A minibinder for a Uma2 family endonuclease

The target is a Uma2 family endonuclease from Chloroflexota, and the binder is a 72-residue minibinder. All structures and effects described here are computed predictions, not measurements.

Target sequence: MVDTLTTQMTAAEFFELPETNQPTQLIDGELIVAASPIPYHQELSGNFFIGVKGIIPNGKVYFSPLDLYLDDANVPQPDLIWVAADGRCLITPKRFEGPPELIIEILSPGTARVDKIRKYRLYERHGVSEYWIVNAEERYVEVFTLVDGRYSLYGVFDEETPLTSPRLGATLDLKAIFT

Starting design: MALTRQQKLDRKYMKHLSRFIEDMLEEARGGSPAEREELKSSVRAIARRYLMIDDPAIRRAGREYMEKADRV

Predicted structure:
Amino acid sequence: MVDTLTTQMTAAEFFELPETNQPTQLIDGELIVAASPIPYHQELSGNFFIGVKGIIPNGKVYFSPLDLYLDDANVPQPDLIWVAADGRCLITPKRFEGPPELIIEILSPGTARVDKIRKYRLYERHGVSEYWIVNAEERYVEVFTLVDGRYSLYGVFDEETPLTSPRLGATLDLKAIFT
Amino acid sequence: MALTRQQKLDRKYMKHLSRFIEDMLEEARGGSPAEREELKSSVRAIARRYLMIDDPAIRRAGREYMEKADRV
């Protein structure tokens, strides 16, 4: 039900919606309903979970489905997050609140460019310290980090170039991820 | 002279990042003054990274994106 609403939706209204098997998010007051994930997307999510969980210095790793409350107009469902022990993200009984220190988004073939830009800016302005954009088809990861409140490209990594993460202080072998 | 391994990798990935930059520029042209300035700042931040790459073609693309951002 993309673009069927003529009014801005609040996070409170979003949380009242019926449960669904399709990924749904609230971005800038707009309800975004994504296509069902393909099997490879689920496989990558699991592989990233295992890989990242093995290298976090503290805290916990979570993966979708999950609701991340950032503000009254924005409740994204990132594919994975790291909630650092020394970070700003709170784990509540029902949802995550505030920016995690790492977000990982695995792009689907049908992701609209506007949605990619909106999430990039959303995570930047909320202060998500490190943001990984994963291209499943081309098998690479773009790593962005905050520098003076703006994302800067830290690096691009693939199966032949192990991913380094400044916030995790560790390296991730992407050959095990992009099987 | 043939491209180095690093130059091949850089060009492969900068093609996709350039597509993201172009999308940001297009969104900026249609945005509010505040949205435009934020997106132009994001483009400049990424384009500065291009200028640091040891590849004249990528550095040229970075300069071109800086100029494009200025014109929005």

The starting design lays two helices against the target. On binder helix 1, Tyr13 rests against target Tyr140, Val156 and Asp158, with a hydrogen bond to the aspartate, and binder His16 lies beside target Glu138 and Tyr140. Further along, binder Phe20 and Met24 cover Ile117 and Tyr120 on a target helix, with the phenylalanine also reaching target Lys116. Binder Asp23 forms a salt bridge with target Arg113.

On binder helix 2, Glu38 pairs with target Arg121, and binder Leu39 leans on the same arginine. Binder Ser41 hydrogen-bonds to target Arg150, while binder Ile46 and Arg49 meet the target's strands at Phe144 and Leu153, respectively. Each mutant is made from, and compared with, the best design so far, called the working design.

1. Summed up in a word, the prediction for Y13F+F20W is worse. Without its hydroxyl, binder residue 13 loses the hydrogen bond to target Asp158 and shifts toward target Leu153, Tyr154 and Gly155. Binder Trp20 keeps the old ring's neighbours and adds target Ile133, Phe144 and a hydrogen bond to Glu142. Nearby, binder Asp23 switches its salt bridge from target Arg113 to Lys116. Because the changes come together, neither can take the blame alone, and both are dropped.

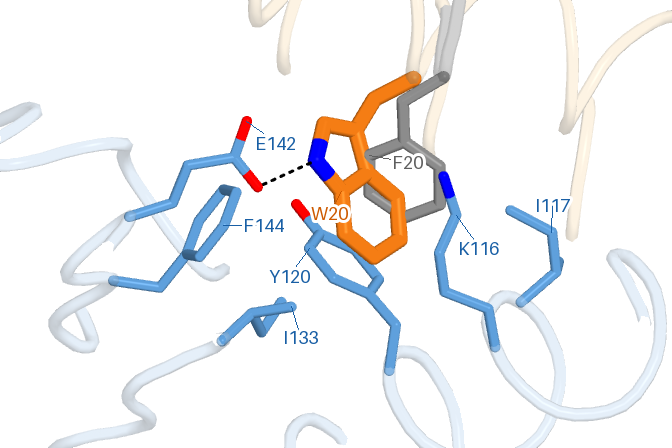
F20W is shown with the old side chain in gray, the new one in orange, and target Lys116, Ile117, Tyr120, Ile133, Glu142 and Phe144 in blue. Only one of the repeated predictions is pictured each time, with dashes for its possible hydrogen bonds; the description keeps to bonds found in a majority of the models.

2. Under M14I, predicted binding to the target is essentially unaffected. Binder Met14, on helix 1, only grazes target Leu153, and isoleucine makes no lasting contact with the target. The methionine probably contributes little to the interface, and the working design stays as it is.

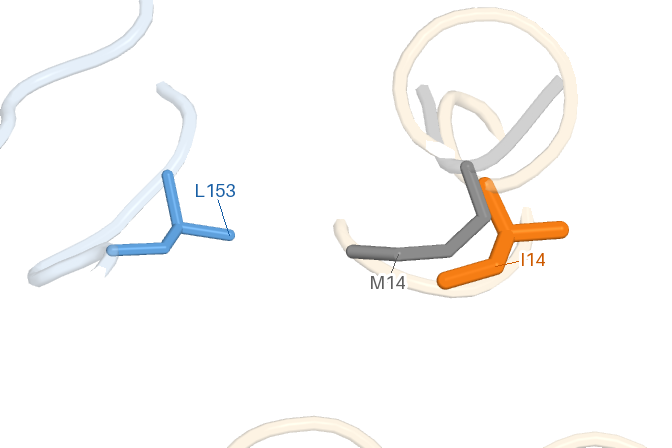
M14I is shown with target Leu153.

3. After R5K, modelled binding remains comparable. Binder Arg5, near the start of helix 1, brushes Glu160 in a target loop, whereas the equally charged lysine finds no regular partner. Elsewhere, binder Lys12 gains a salt bridge to target Asp158, and binder Tyr13 loses contact with target Tyr140. These shifts may offset each other or simply matter little, and the change is not kept.

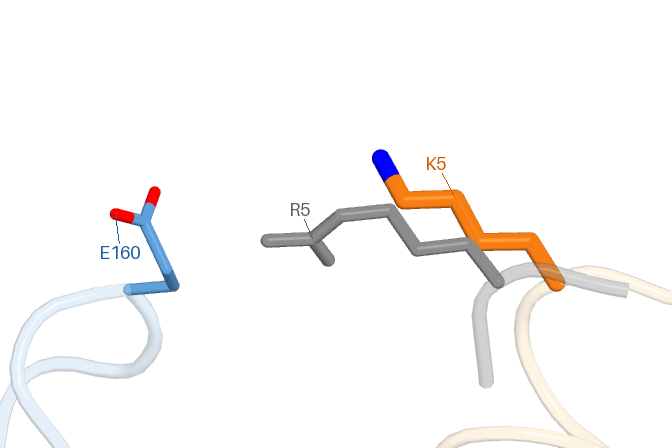
R5K is shown with target Glu160.

4. In a word, the computed effect of F20D is neutral. Binder residue 20 gives up its aromatic contacts with target Lys116, Ile117 and Tyr120 for a salt bridge to that lysine. However, the binder also sits differently on the target, so this result does not show that a charge can replace the ring in the original arrangement. The working design keeps Phe20.

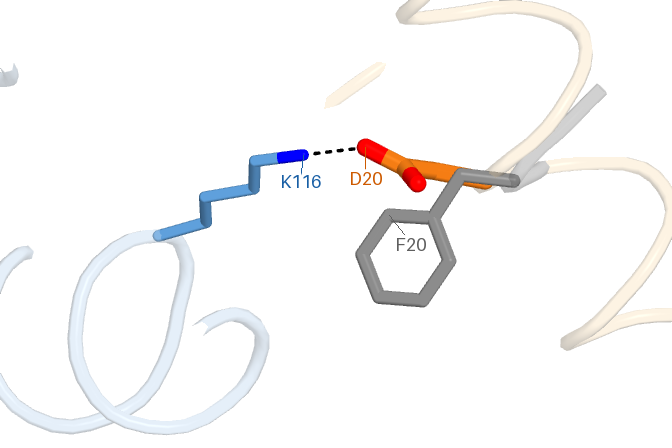
F20D is shown with target Lys116, with the old binder laid onto the new pose.

5. With L39H, binding to the target is predicted to be worse. Both leucine and histidine at this helix 2 position lie against target Arg121, and the mutant even adds hydrogen bonds to that arginine from binder Ser42 and the backbone of binder Glu38. The contacts do not explain the decline, though leucine may better suit the arginine's hydrocarbon stem. Binder Leu39 stays.

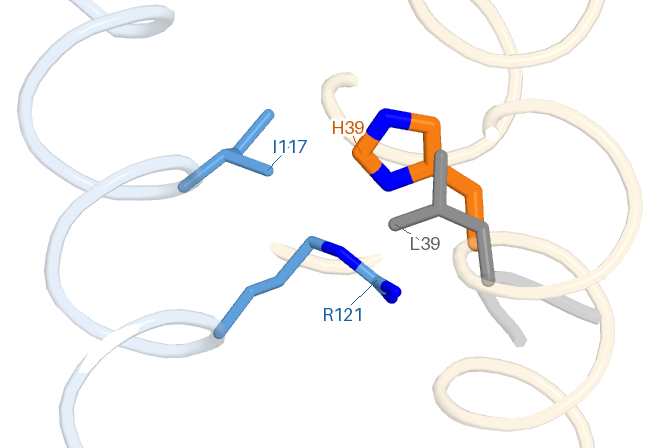
L39H is shown with target Ile117 and Arg121.

6. After E38H, computed binding deteriorates. Binder Glu38 forms a salt bridge with target Arg121, while histidine instead hydrogen-bonds to target Glu124. A mostly neutral ring is probably a poor substitute for a negative charge beside an arginine. Binder Arg5 gains a hydrogen bond to the backbone of target Glu160, but the mutant is set aside.

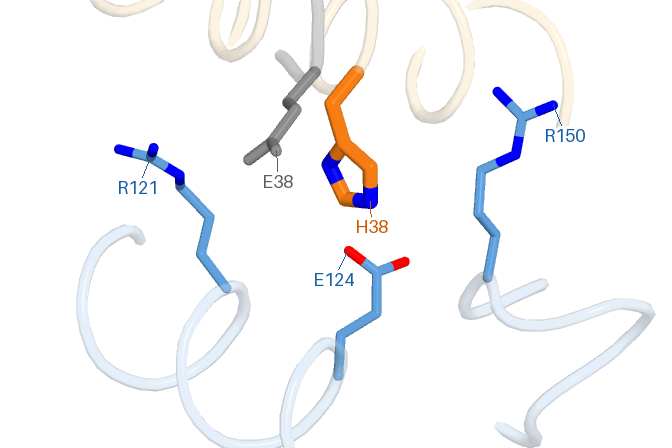
E38H is shown with target Arg121, Glu124 and Arg150.

7. The one-word forecast for R49V is worse. Binder Arg49, on helix 2, both touches target Leu153 and hydrogen-bonds to its backbone. Valine preserves the nonpolar contact, but its side chain cannot donate a hydrogen bond. That missing link to the target strand is the likely cost, and the arginine is retained.

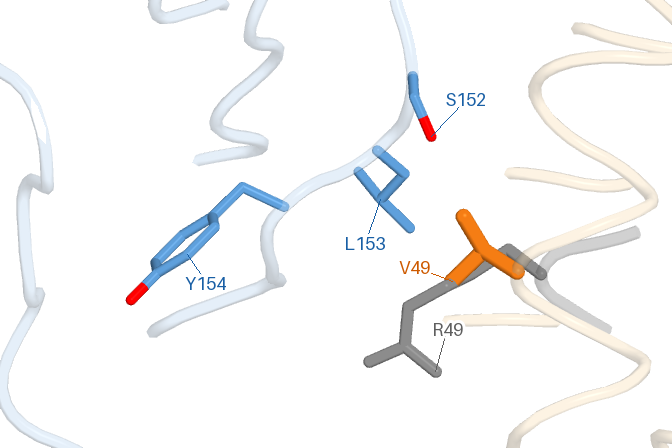
R49V is shown with target Ser152, Leu153 and Tyr154.

8. Under E38D, predicted binding is better. Where binder Glu38 pairs only with target Arg121, the shorter aspartate forms salt bridges with both target Arg121 and Arg150, plus a backbone hydrogen bond to the latter. It also sits near the negative charge of target Glu124, but the added attraction seems to outweigh any repulsion. Together with the histidine result, this suggests that both the charge and its placement matter. E38D enters the working design.

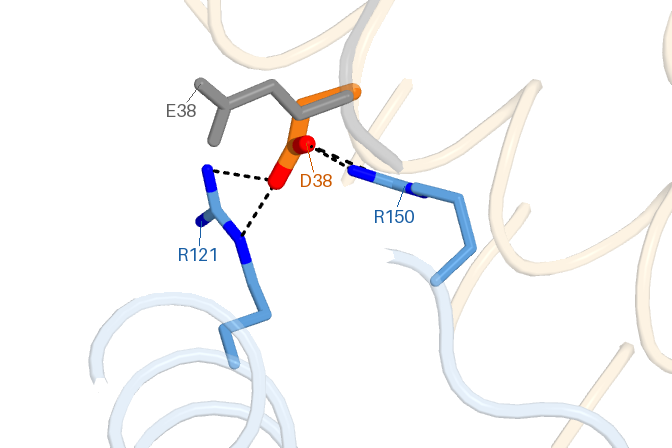
E38D is shown with target Arg121 and Arg150.

9. When R5K is made in the new working design, expected binding remains comparable. As before, the faint contact between binder Arg5 and target Glu160 disappears, and lysine establishes nothing in its place. The same result in two backgrounds suggests that this contact carries little weight. The change is not carried forward.

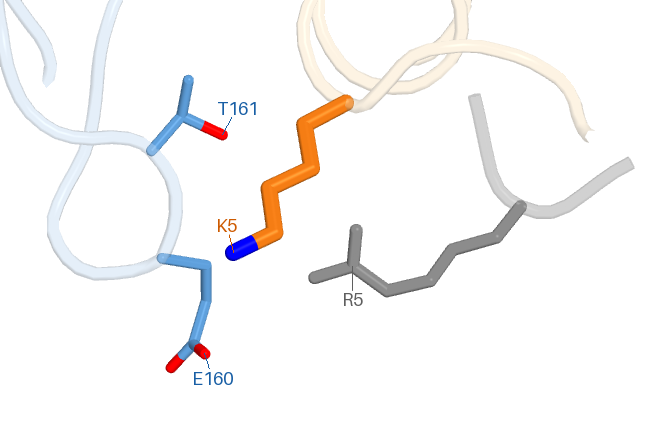
R5K is shown with target Glu160 and Thr161, with the old binder superimposed on the new pose.

10. Put briefly, the prediction for L17Q is far worse. Binder Leu17, on helix 1, nestles against Glu142 and Leu153 on the target's strands. Glutamine keeps only the contact with target Leu153, and the salt bridge between binder Asp23 and target Arg113 is also lost. A plausible reading is that a polar amide is costly in this sheltered spot and disturbs the seating of the helix. The leucine stays.

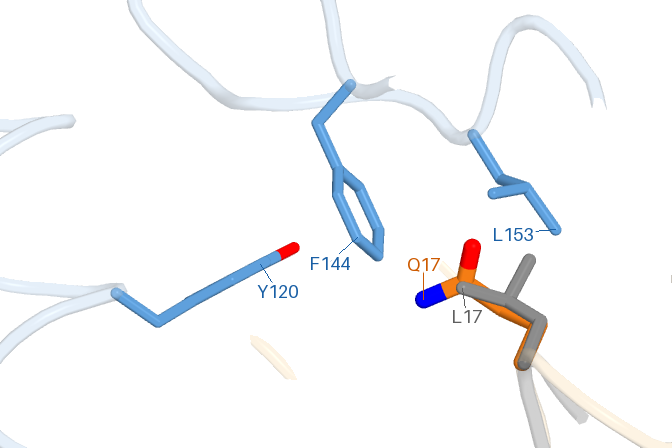
L17Q is shown with target Tyr120, Phe144 and Leu153, with the old binder laid onto the new pose.

11. With K15R, modelled binding is about the same. Neither lysine nor arginine at this helix 1 position keeps up any contact with the target. Exchanging one positive side chain for another presumably leaves the interface much as it was, and the working design retains Lys15.

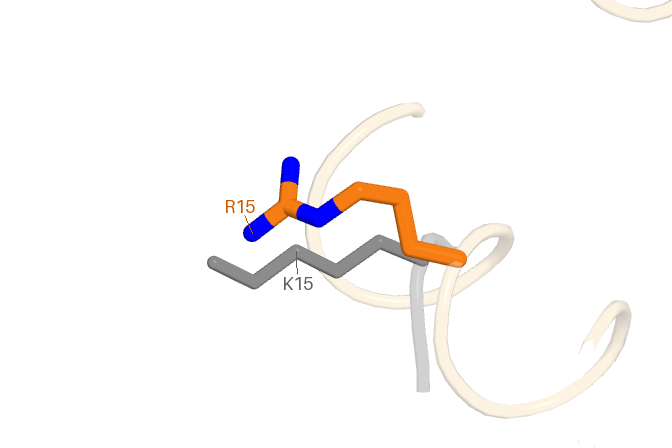
K15R is shown with no target residue close enough to be drawn.

12. After Y13E, predicted binding weakens. Binder Tyr13 lies against target Tyr140 and Val156 and hydrogen-bonds to target Asp158. Of these, glutamate keeps only the valine, and it also meets target Leu153 and Gly155. It has no ring, and its charge is probably unwelcome near the aspartate. A new salt bridge from binder Arg19 to target Glu138 does not make up the difference, so the change is dropped.

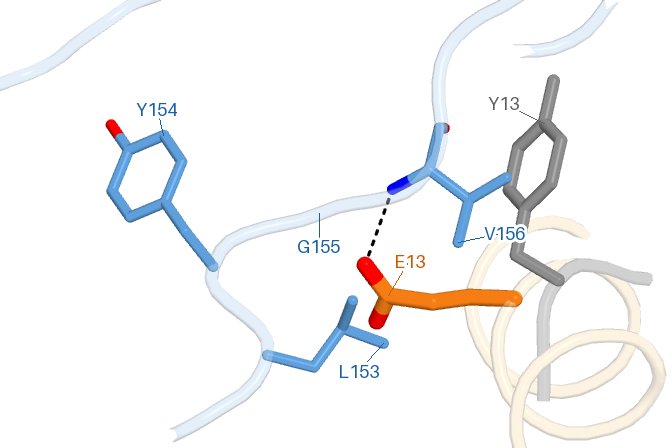
Y13E is shown with target Leu153, Tyr154, Gly155 and Val156, with the old binder superimposed on the new pose.

13. In a word, the computed result for L9V+S18V is better. Both positions are on helix 1. Binder Leu9 only skims target Asp158 and Thr161, whereas valine settles against both and against target Val156, which binder Leu17 now reaches too. Binder residue 18 has no persistent target contact before or after. A closer fit at position 9 is the more visible explanation, but S18V could act indirectly, and neither is tested alone. Both join the working design.

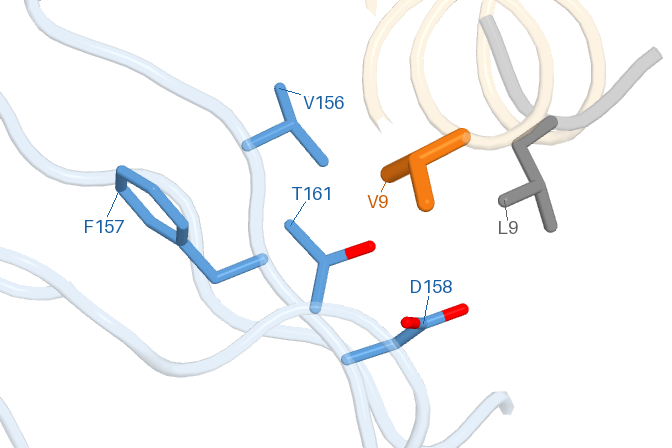
L9V is shown with target Val156, Phe157, Asp158 and Thr161.

14. Under Y50L, binding is expected to be better. At this helix 2 position, tyrosine and leucine alike make only glancing contact with target Leu153. Meanwhile, binder Leu17 loses contact with target Glu142 and Val156, and binder Phe20 with target Phe144. The contacts do not account for the gain. Y50L is carried forward.

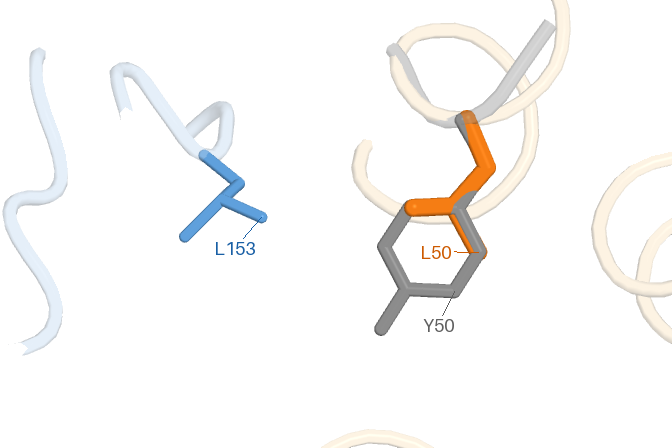
Y50L is shown with target Leu153.

15. After Y13R, modelled binding deteriorates sharply. Binder Tyr13 sets its ring against target Tyr140, Val156 and Asp158. Arginine still touches the valine and hydrogen-bonds to its backbone, adding a salt bridge to target Asp158 and a hydrogen bond to target Thr161, but it leaves target Tyr140. Binder Gln6 and Val9 also lose their links to target Val156, as does binder Ser42 to target Glu124. The new polar interactions apparently cannot replace the fit of the tyrosine, which stays.

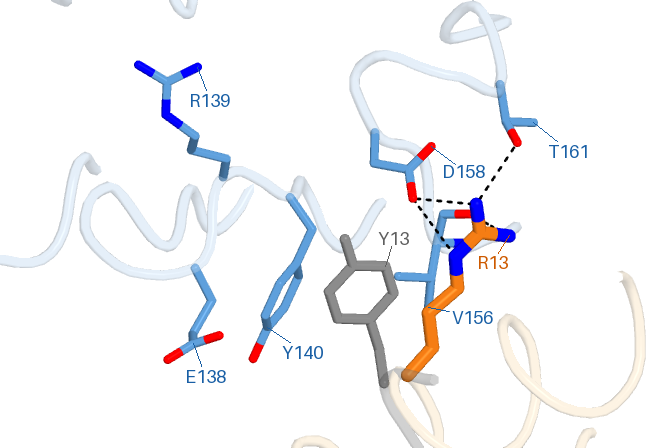
Y13R is shown with target Glu138, Arg139, Tyr140, Val156, Asp158 and Thr161.

The best design overall carries L9V+S18V+E38D+Y50L. It is predicted to bind far better than the starting design, and its interface is modelled with confidence.

Final design: MALTRQQKVDRKYMKHLVRFIEDMLEEARGGSPAEREDLKSSVRAIARRLLMIDDPAIRRAGREYMEKADRV

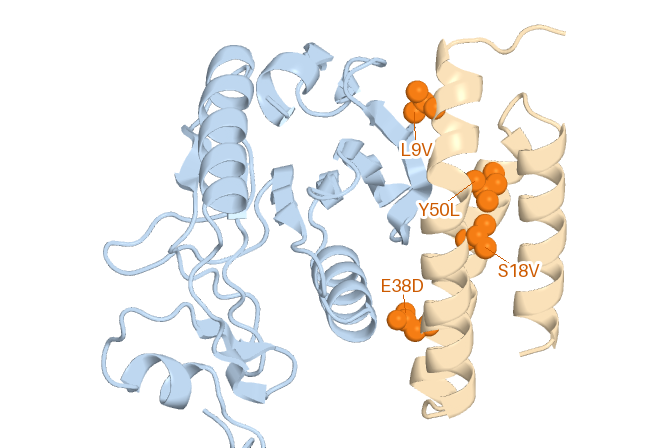
The whole final complex is shown with the target in pale blue, the binder in pale orange, and the side chains that differ from the start as orange spheres.

On binder helix 1, the predictions favor tyrosine at position 13, where it offers a ring to target Tyr140 and Val156 and a hydroxyl to target Asp158, and a nonpolar leucine at position 17. They also favor valines at positions 9 and 18, taken as a pair. Binder Phe20 and Met24 cover the target helix at Ile117 and Tyr120, and binder Asp23 pairs with target Arg113, although these mutants do not establish that any of the three is required.

On binder helix 2, the predictions favor a short acidic side chain at position 38 that reaches target Arg121 and Arg150, leucine at 39, and arginine at 49 to hydrogen-bond to the target backbone at Leu153 and Tyr154. Leucine is preferred to tyrosine at binder position 50, for reasons that remain unclear, while the conservative changes tried at 5, 14 and 15 make little difference. The binder changes to avoid, on these predictions, are above all arginine at 13 and glutamine at 17, followed by glutamate at 13, histidine at 38 or 39, and valine at 49.